Client: What surface of the target does the binder cover?

Consultant: The target is a bacterial DUF4262 domain-containing protein. The binder, a nanobody, covers a helical stretch and neighboring loops, where aspartates lie among leucines and aromatic side chains. All structures and outcomes here reflect computed predictions of the interface rather than laboratory measurements.

Client: These are the starting sequences, numbered sequentially rather than by an antibody scheme.

Target: MIDPTVIDNKLQDDIKNFGLQVLYIMEDEQGPGFSYSIGLYESYGHPEIIMVGLKQDLMHTLINNMAYDIKDGKVFIPFKYEADILDDFECYFVEVEKSNYDAYVGQAQKYYKRDGFPLLQCIYPTVKGIYPWEDEWPESIKDLQPILGPLK

Nanobody: QVQLQESGGGLVQAGGSLRLSCAASGHTERINGMGWFRQAPGKEREFVGAIQFVDGIPSYADSVKDRFTISRDNAKNTVYLEMNNLKPEDTAVYYCAAARKVSFGPPTERSYDYWGQGTQVTVSS

In silico complex, binder last:
Amino acid sequence: MIDPTVIDNKLQDDIKNFGLQVLYIMEDEQGPGFSYSIGLYESYGHPEIIMVGLKQDLMHTLINNMAYDIKDGKVFIPFKYEADILDDFECYFVEVEKSNYDAYVGQAQKYYKRDGFPLLQCIYPTVKGIYPWEDEWPESIKDLQPILGPLK
Amino acid sequence: QVQLQESGGGLVQAGGSLRLSCAASGHTERINGMGWFRQAPGKEREFVGAIQFVDGIPSYADSVKDRFTISRDNAKNTVYLEMNNLKPEDTAVYYCAAARKVSFGPPTERSYDYWGQGTQVTVSS
């Protein structure tokens, strides 16, 4: 049995010591697994970041890599392709609509005590460079990476 | 801010074995993969093999596949290249390299941000 106070202390300690915590939500019947940050906004004034559909360890690594860059002054810009996250591939960022917060980032809502924090989705392509909005996006992974905000 | 130090090079007879080490120091938390390249006299530097830290999966050039093995010691920030059944054409300076970004495609030289100074491997007939 996990004491909620112990969880809150770990979150606060991670944000204090590392500038963020990365949470993973396991896939279930309602959708793929995903990871998001808590603390980037408080620590650096940068939007929180969510990634959907990759393996836990990979999403954890990528979000932490972005956090290191953010700590060094990088600002990830929505509605632009970003070459500095994956080797040989660009990621695309969108602003996550507030209507998606309840389904995805409940612990961030609890930490910030409302929806008053910005959130970006980092969208990755297939190994062939195909993005989820393209016609060539494979049918076998149709729902792997839902897009949580407008593309423009 | 990342430094790489190769060791373990030397002279070995054809058919022999050798193990290279590459120790990383500095801001090693920024490293997400490490690899080995080699350059023989008068030739361009070529990929030998690499390992991604996120999944521990190694990859190898076709010319060394089945003879070379890459492994990692997380506790020591060290990557090893175990070379077996060495041939005279394996003679080269072997360079350790480290990458900040995760890669899904075949690694190339431009995939790597940090480089060691190299260690000589000489395979005699």
């Amino acid at each position: 049995m996990i004491d909620p106070t112990v969880i809150d202390n770990k979150l606060q300690d991670d944000i204090k010591n590392f500038g963020l915590q990365v949470l993973y939500i396991m896939e279930d019947e309602q959708g793929p697994g995903f990871s998001y940050s808590i603390g980037l906004y408080e620590s650096y004034g940068h939007p929180e970041i969510i990634m959907v559909g990759l393996k836990q360890d990979l999403m954890h690594t990528l979000i932490n890599n972005m956090a290191y860059d953010i700590k060094d002054g990088k600002v990830f810009i929505p509605f632009k392709y970003e070459a500095d996250i994956l080797d040989d591939f660009e990621c695309y960022f969108v602003e996550v609509e507030k209507s998606n917060y309840d389904a995805y980032v409940g612990q961030a809502q609890k930490y910030y005590k409302r929806d008053g924090f910005p959130l970006l989705q980092c969208i990755y392509p297939t190994v062939k460079g195909i993005y989820p909005w393209e016609d060539e996006w494979p049918e076998s992974i149709k729902d792997l990476q839902p897009i949580l905000g407008p593309l423009k | 801010q990342v430094q790489l130090q190769e060791s373990g090079g030397g002279l070995v007879q054809a058919g022999g074995s050798l193990r290279l080490s590459c120790a990383a120091s500095g801001h090693t938390e920024r490293i997400n993969g490490m690899g080995w390249f080699r350059q023989a006299p008068g030739k361009e530097r070529e990929f030998v093999g690499a390992i991604q830290f996120v999944d521990g999966i190694p990859s190898y050039a076709d010319s060394v596949k089945d003879r070379f093995t890459i492994s990692r010691d997380n506790a020591k920030n060290t990557v090893y290249l175990e070379m077996n059944n060495l041939k005279p054409e394996d003679t080269a300076v072997y360079y350790c390299a480290a990458a900040r970004k995760v890669s899904f495609g075949p690694p190339t030289e431009r995939s790597y941000d940090y480089w060691g100074q190299g260690t000589q491997v000489t395979v005699s007939s």

What meets what?

Consultant: On the target, the helical part runs from D57 to D72, and the loops contribute A83 through F89, plus V127. The binder's CDR1 (positions 29, 30 and 32) and CDR2 (54) face the helical part, while CDR3 (100 to 112 here) spans both. Each candidate is compared with the incumbent, the best design so far, and every replacement is in the binder.

Client: Take R30A+K101N+S103H. What do the original residues do?

Consultant: R30 rests against target Y68 and forms salt bridges with D69 and D72. K101 lies along target D84 to D87, and S103 hydrogen-bonds to D87. The candidate ranks far lower, with no reliable pose. Removing positive charges from an acidic surface is a plausible cause.

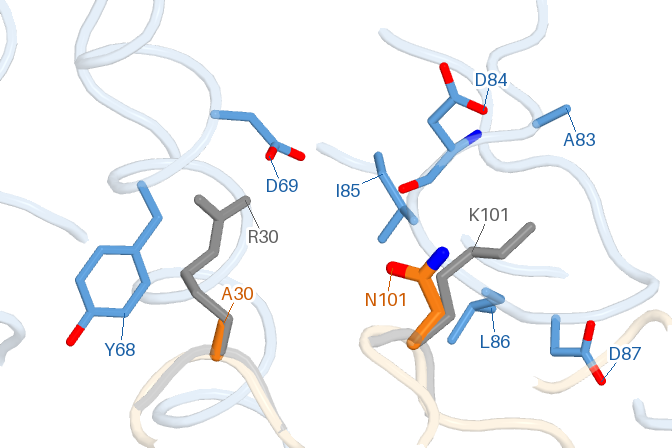
K101N and R30A are overlaid on the incumbent's pose near target Y68, D69 and A83 to D87, with old side chains gray, new ones orange and target residues blue. These views use one predicted model apiece and draw its polar contacts as dashes; the text follows the consensus of the predictions, so the two can differ.

Client: What about V102I+F104I+P106D?

Consultant: V102 touches target L58 and L62 and pairs its backbone with that of D87. F104 touches L58, L86 and V127, while P106 has no lasting partner. The set is predicted to be harmless, ranking about level, so the incumbent stays. I102 adds target T61, I104 trades L58 for F89, and D106 finds no partner. Binder S103 loses some contact with D87. These hydrophobic exchanges seem tolerated.

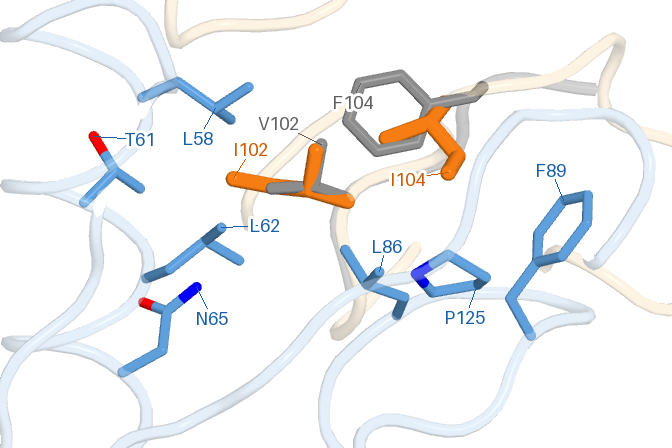
V102I and F104I are shown with target L58, T61, L62, L86 and F89.

Client: And N32G+R100E+S111D?

Consultant: N32 hydrogen-bonds to target N65, R100 forms a salt bridge with D69, and S111 hydrogen-bonds to D87. Predicted affinity falls sharply, and no convincing pose emerges. The new carboxylates would face target aspartates, so repulsion is likely, though the missing N32 side chain may also matter.

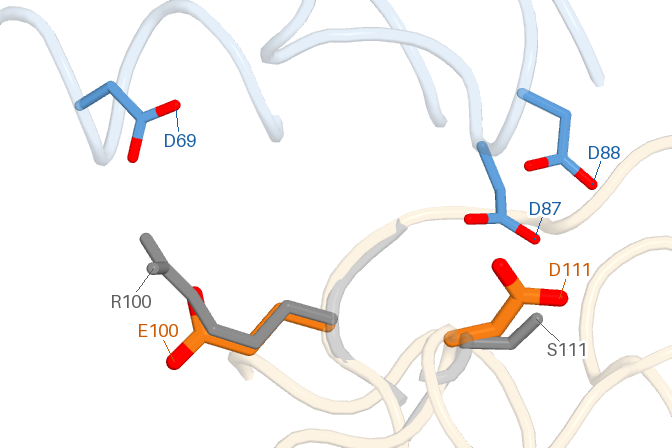
S111D and R100E are overlaid on the incumbent's pose near target D69, D87 and D88.

Client: How does N32R+R100L fare?

Consultant: It alters the partners of target N65 and D69, and scores far below the incumbent. R32 still hydrogen-bonds to N65 and reaches T61, but L100 only grazes N65, and its salt bridge is gone. An arginine at 32 apparently cannot substitute for one at 100.

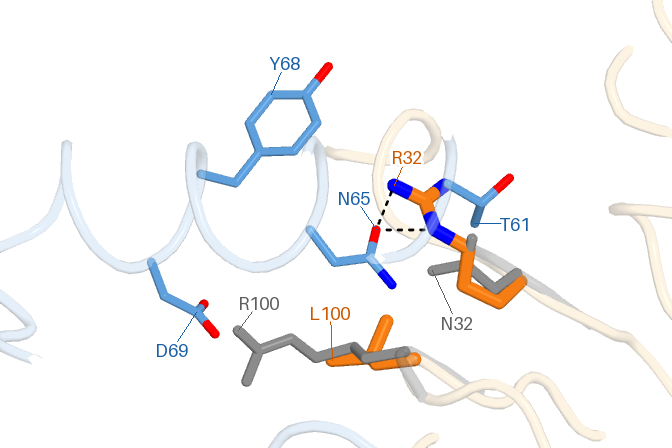
N32R and R100L appear beside target T61, N65, Y68 and D69.

Client: What happens with V102I+F104D?

Consultant: Both original residues sit against the target's leucines. The pair is predicted to destabilize the complex severely, leaving no dependable pose. Since V102I was part of a level candidate, suspicion falls on F104D, which would put a charge against hydrophobic side chains.

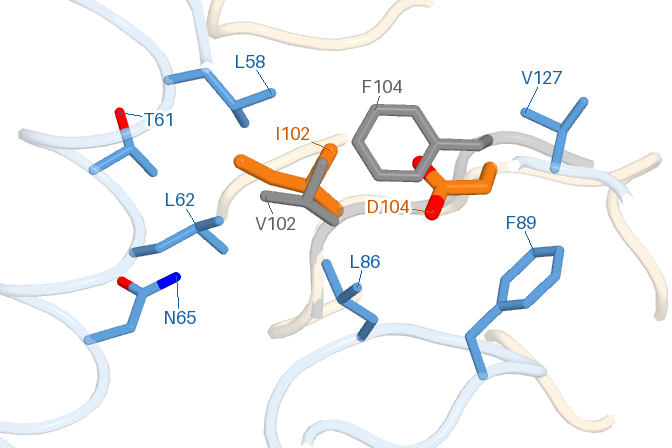
V102I and F104D are overlaid on the incumbent's pose near target L58, L62, L86, F89 and V127.

Client: And F104L+G105R?

Consultant: F104 covers target L58, L86 and V127, whereas G105 has no regular contact. This candidate ranks higher and becomes the incumbent. L104 keeps only L86, but R105 lies against F89 and hydrogen-bonds to the backbone of V127. The arginine's long reach may add a foothold, although the two effects are not separated.

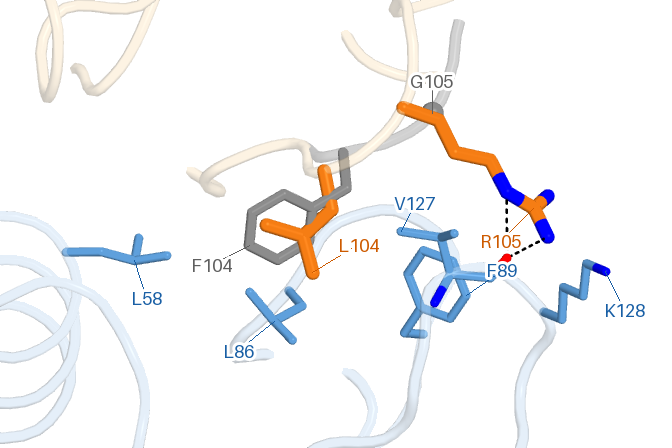
F104L and G105R are shown with target L58, L86, F89, V127 and K128.

Client: Where does R30Q+V102F land?

Consultant: R30 bridges to target D69 and D72, and V102 now touches L62 while pairing with D87. The candidate lands far lower. Q30 retains Y68 but no salt bridge. F102 keeps the backbone pairing and moves to L58 and L86, while binder K101 loses the incumbent's hydrogen bond to the target's A83 backbone. Lost charge and added bulk could both contribute.

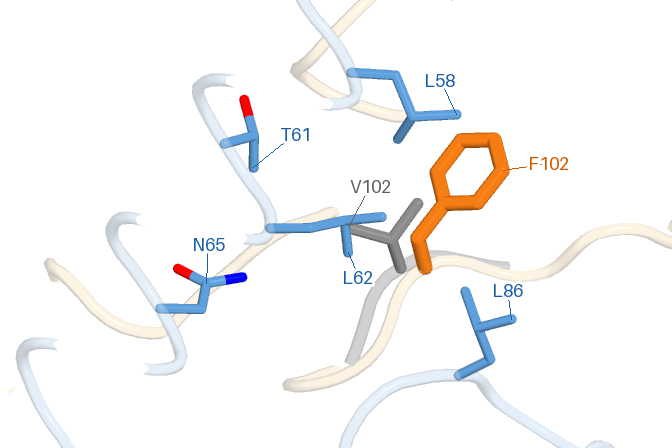
V102F is shown among target L58, T61, L62, N65 and L86.

Client: What of R30S+K101N+S103P?

Consultant: The originals engage target D69 and D72, the A83 to D87 loop, and D87, respectively. The set is predicted to be very harmful, and the pose is uncertain. Positive charges again disappear, and proline, which has no hydroxyl, may also distort CDR3.

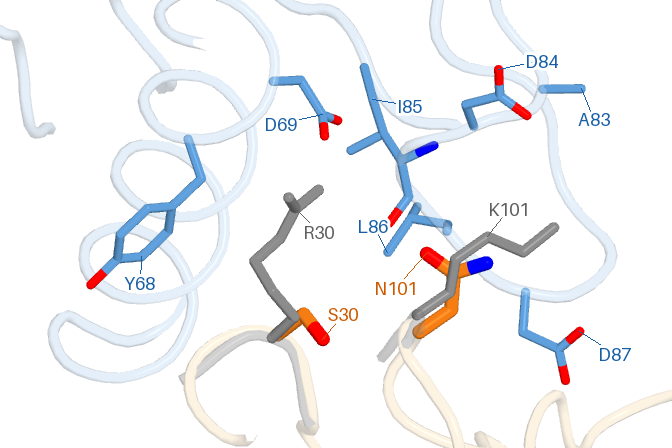
K101N and R30S are overlaid on the incumbent's pose near target Y68, D69 and A83 to D87.

Client: How about R30D+V54F?

Consultant: R30 holds its salt bridges, and V54 sits by target D57. Predicted affinity falls. F54 spreads over D57, L58 and T61, but D30 makes no persistent contact. Reversing the charge beside target aspartates probably costs more than the larger ring can supply.

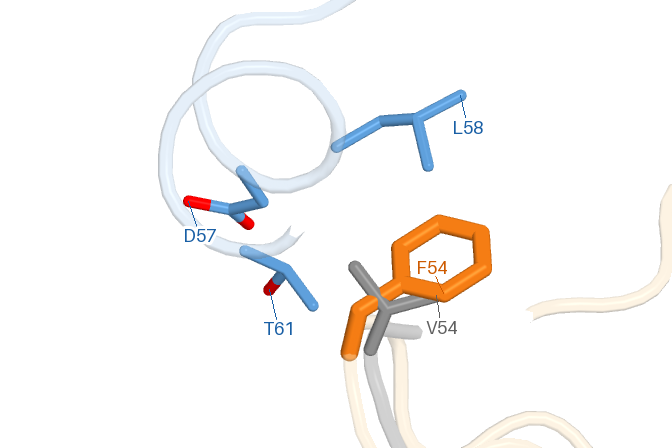
V54F is shown against target D57, L58 and T61.

Client: What do the predictions make of E29Y+S103F+Y112F?

Consultant: E29 touches target Y68, S103 hydrogen-bonds to D87, and Y112 has no stable partner. Together the replacements are predicted to stabilize the complex, and all carry forward. Y29 stays against Y68, F103 leans on D87 without the hydrogen bond, and F112 still lacks a partner. Less negative charge and more aromatic surface may help, but the contacts do not settle it.

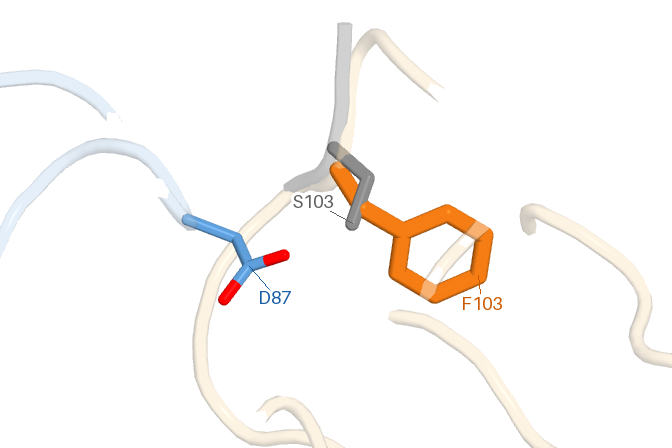
S103F is shown beside target D87.

Client: And Y29E+F103S+R105G?

Consultant: Y29 meets target Y68, F103 meets D87, and R105 now has a salt bridge to D88 alongside its F89 and V127 contacts. These reversions score below the incumbent. E29 keeps Y68, S103 regains its hydrogen bond, the backbones of G105 and L104 bond to D88, and L104 reaches F89. Those gains seem not to repay the lost side chains.

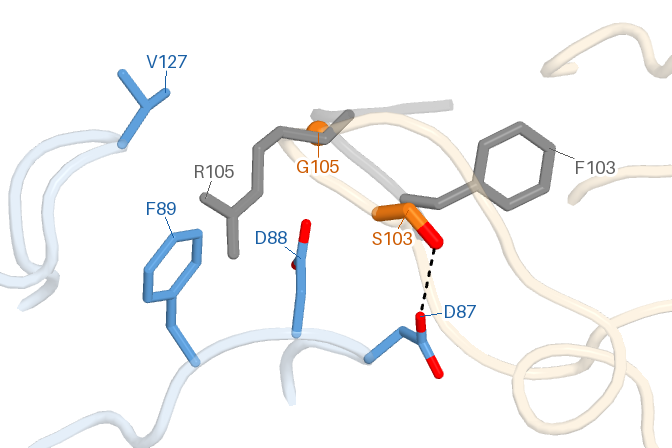
R105G and F103S appear with target D87, D88, F89 and V127.

Client: What does Y29N+R30Y+R105Y do?

Consultant: Y29 and R30 both contact target Y68, and the arginines bridge to D69, D72 and D88. The candidate ranks much lower and yields no trustworthy pose. Tyrosine offers bulk and a hydroxyl but no positive charge, which probably weakens both ends of the interface.

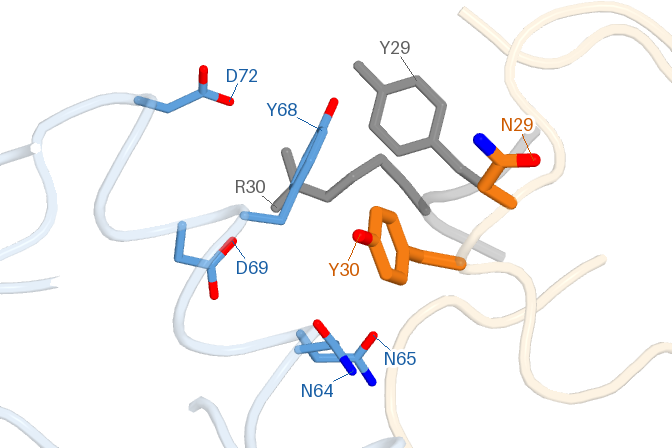
R30Y and Y29N are shown near target N64, N65, Y68, D69 and D72.

Client: And R30K+L104V?

Consultant: R30 engages target Y68, D69 and D72, and L104 touches L86. The pair is predicted to be harmful. K30 keeps only the D72 bridge, V104 shifts to F89, and binder K101 loses its A83 bond. Lysine may lack the reach of arginine's broad guanidinium group, though the shorter valine could share the blame.

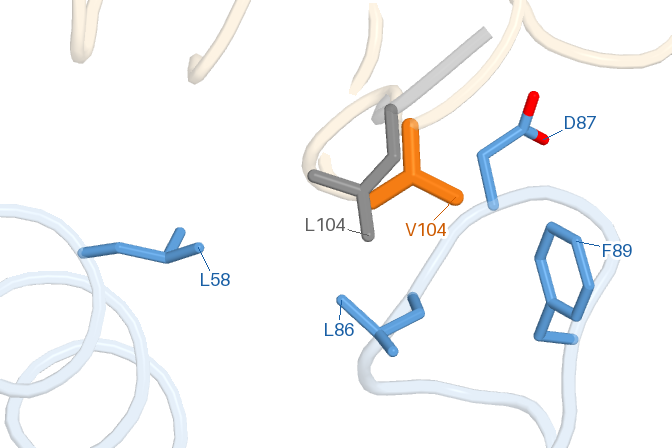
L104V is shown with target L58, L86, D87 and F89.

Client: How does R30N+L104I compare?

Consultant: The same contacts are at stake, the salt bridges and target L86. Predicted affinity falls steeply. N30 keeps only Y68. I104 touches L86, F89 and V127, yet binder K101 and R105 lose their bonds to the target backbone. Isoleucine seemed tolerated at 104 in an earlier background, making the lost charge the likelier cause.

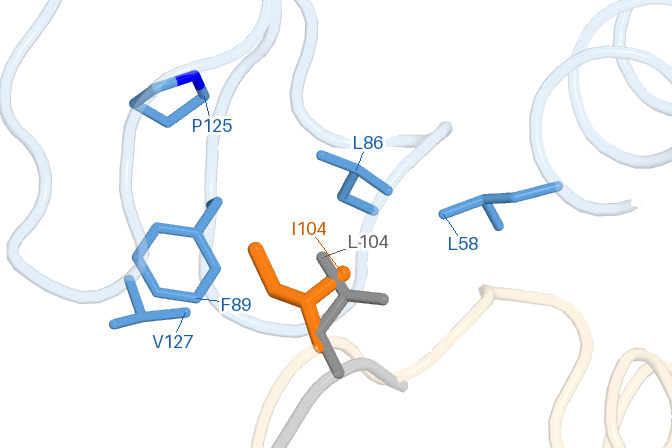
L104I is shown among target L58, L86, F89, P125 and V127.

Client: What about R30F+V102R?

Consultant: R30 faces the target's aspartates, while V102 rests against L62. This scores far below the incumbent, without a credible pose. Net charge is unchanged, so placement probably matters: a nonpolar ring would face acids, and a long charged side chain would crowd a leucine.

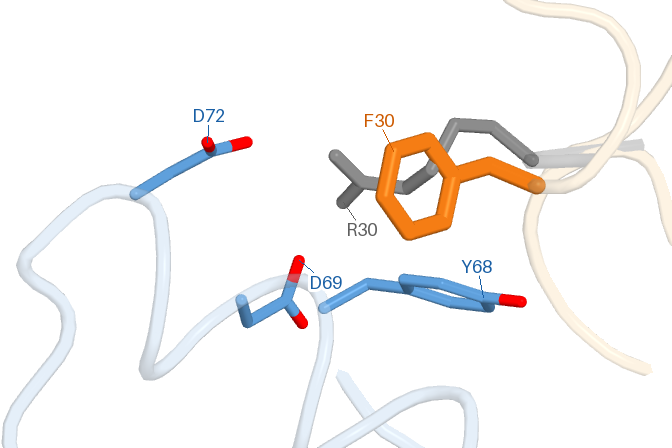
R30F is overlaid on the incumbent's pose near target Y68, D69 and D72.

Client: And Y29L+R105D?

Consultant: Y29 lies against target Y68, and R105 engages D88, F89 and V127. The pair is predicted to destabilize the complex greatly. L29 keeps Y68, but D105 retains only F89. Binder R30 gives up D72 for contacts with N65 and the D84 backbone, and K101 loses its A83 bond. Repulsion between D105 and target D88 may unsettle the wider interface.

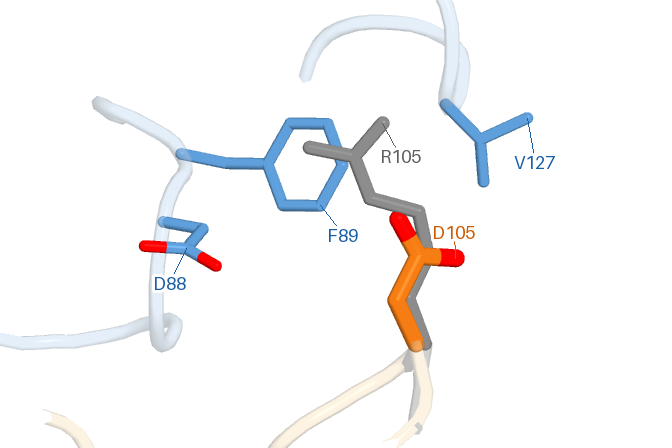
R105D is shown with target D88, F89 and V127.

Client: What is the prediction for K101R+S111V?

Consultant: K101 bonds to the target's A83 backbone and runs along D84 to D87, while S111 hydrogen-bonds to D87. The candidate ranks far lower. R101 keeps only D84, and V111 touches D87 but cannot bond to it through its side chain, although binder V102 gains L86. Lysine's slimmer fit, serine's hydroxyl or both seem important.

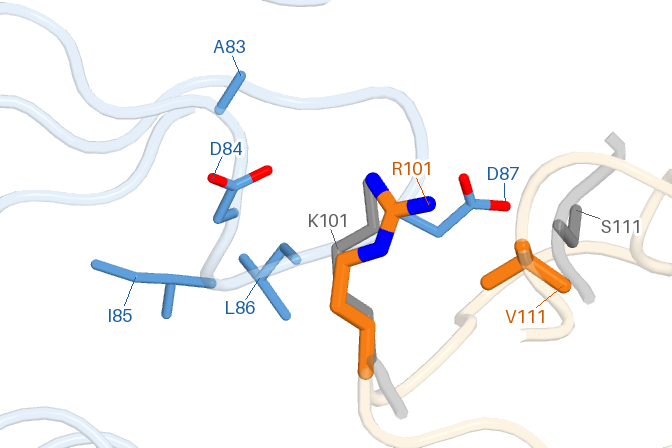
K101R and S111V appear along target A83 to D87.

Client: Which design comes out best overall?

Consultant: The one carrying E29Y+S103F+F104L+G105R+Y112F. It ranks far higher than the start, with a confidently predicted interface.

Final sequence: QVQLQESGGGLVQAGGSLRLSCAASGHTYRINGMGWFRQAPGKEREFVGAIQFVDGIPSYADSVKDRFTISRDNAKNTVYLEMNNLKPEDTAVYYCAAARKVFLRPPTERSFDYWGQGTQVTVSS

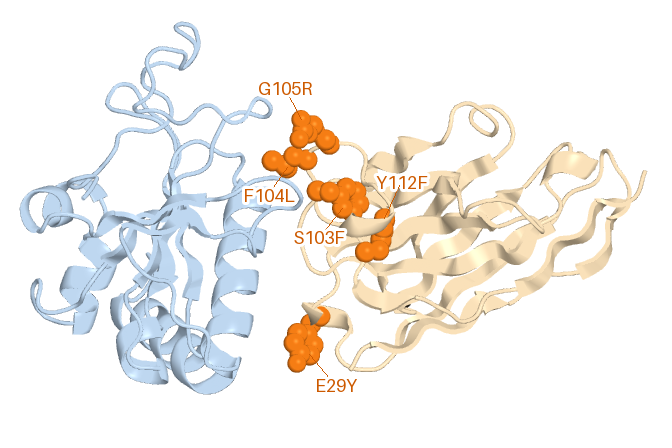
The whole final complex shows the target in pale blue, the binder in pale orange and the changed side chains as orange spheres.

Client: So what does this target want from a binder?

Consultant: The predictions favor well-placed positive charges around a hydrophobic center. On the binder, that means R30 for target D69 and D72, R100 for D69, R105 for D88 and the V127 backbone, and K101 along the A83 to D87 loop. They favor compact aliphatic residues at 102 and 104 against target L62 and L86, with the backbone of 102 paired to D87. N32 and S111 supply hydrogen bonds to target N65 and D87, and aromatics at 29 and 103 suit the best design.

Replacements always came in groups, so each assignment is an inference. Still, the predictions argue against acids facing the target's aspartates, charges at 102 or 104, removing R30, and treating lysine and arginine as interchangeable.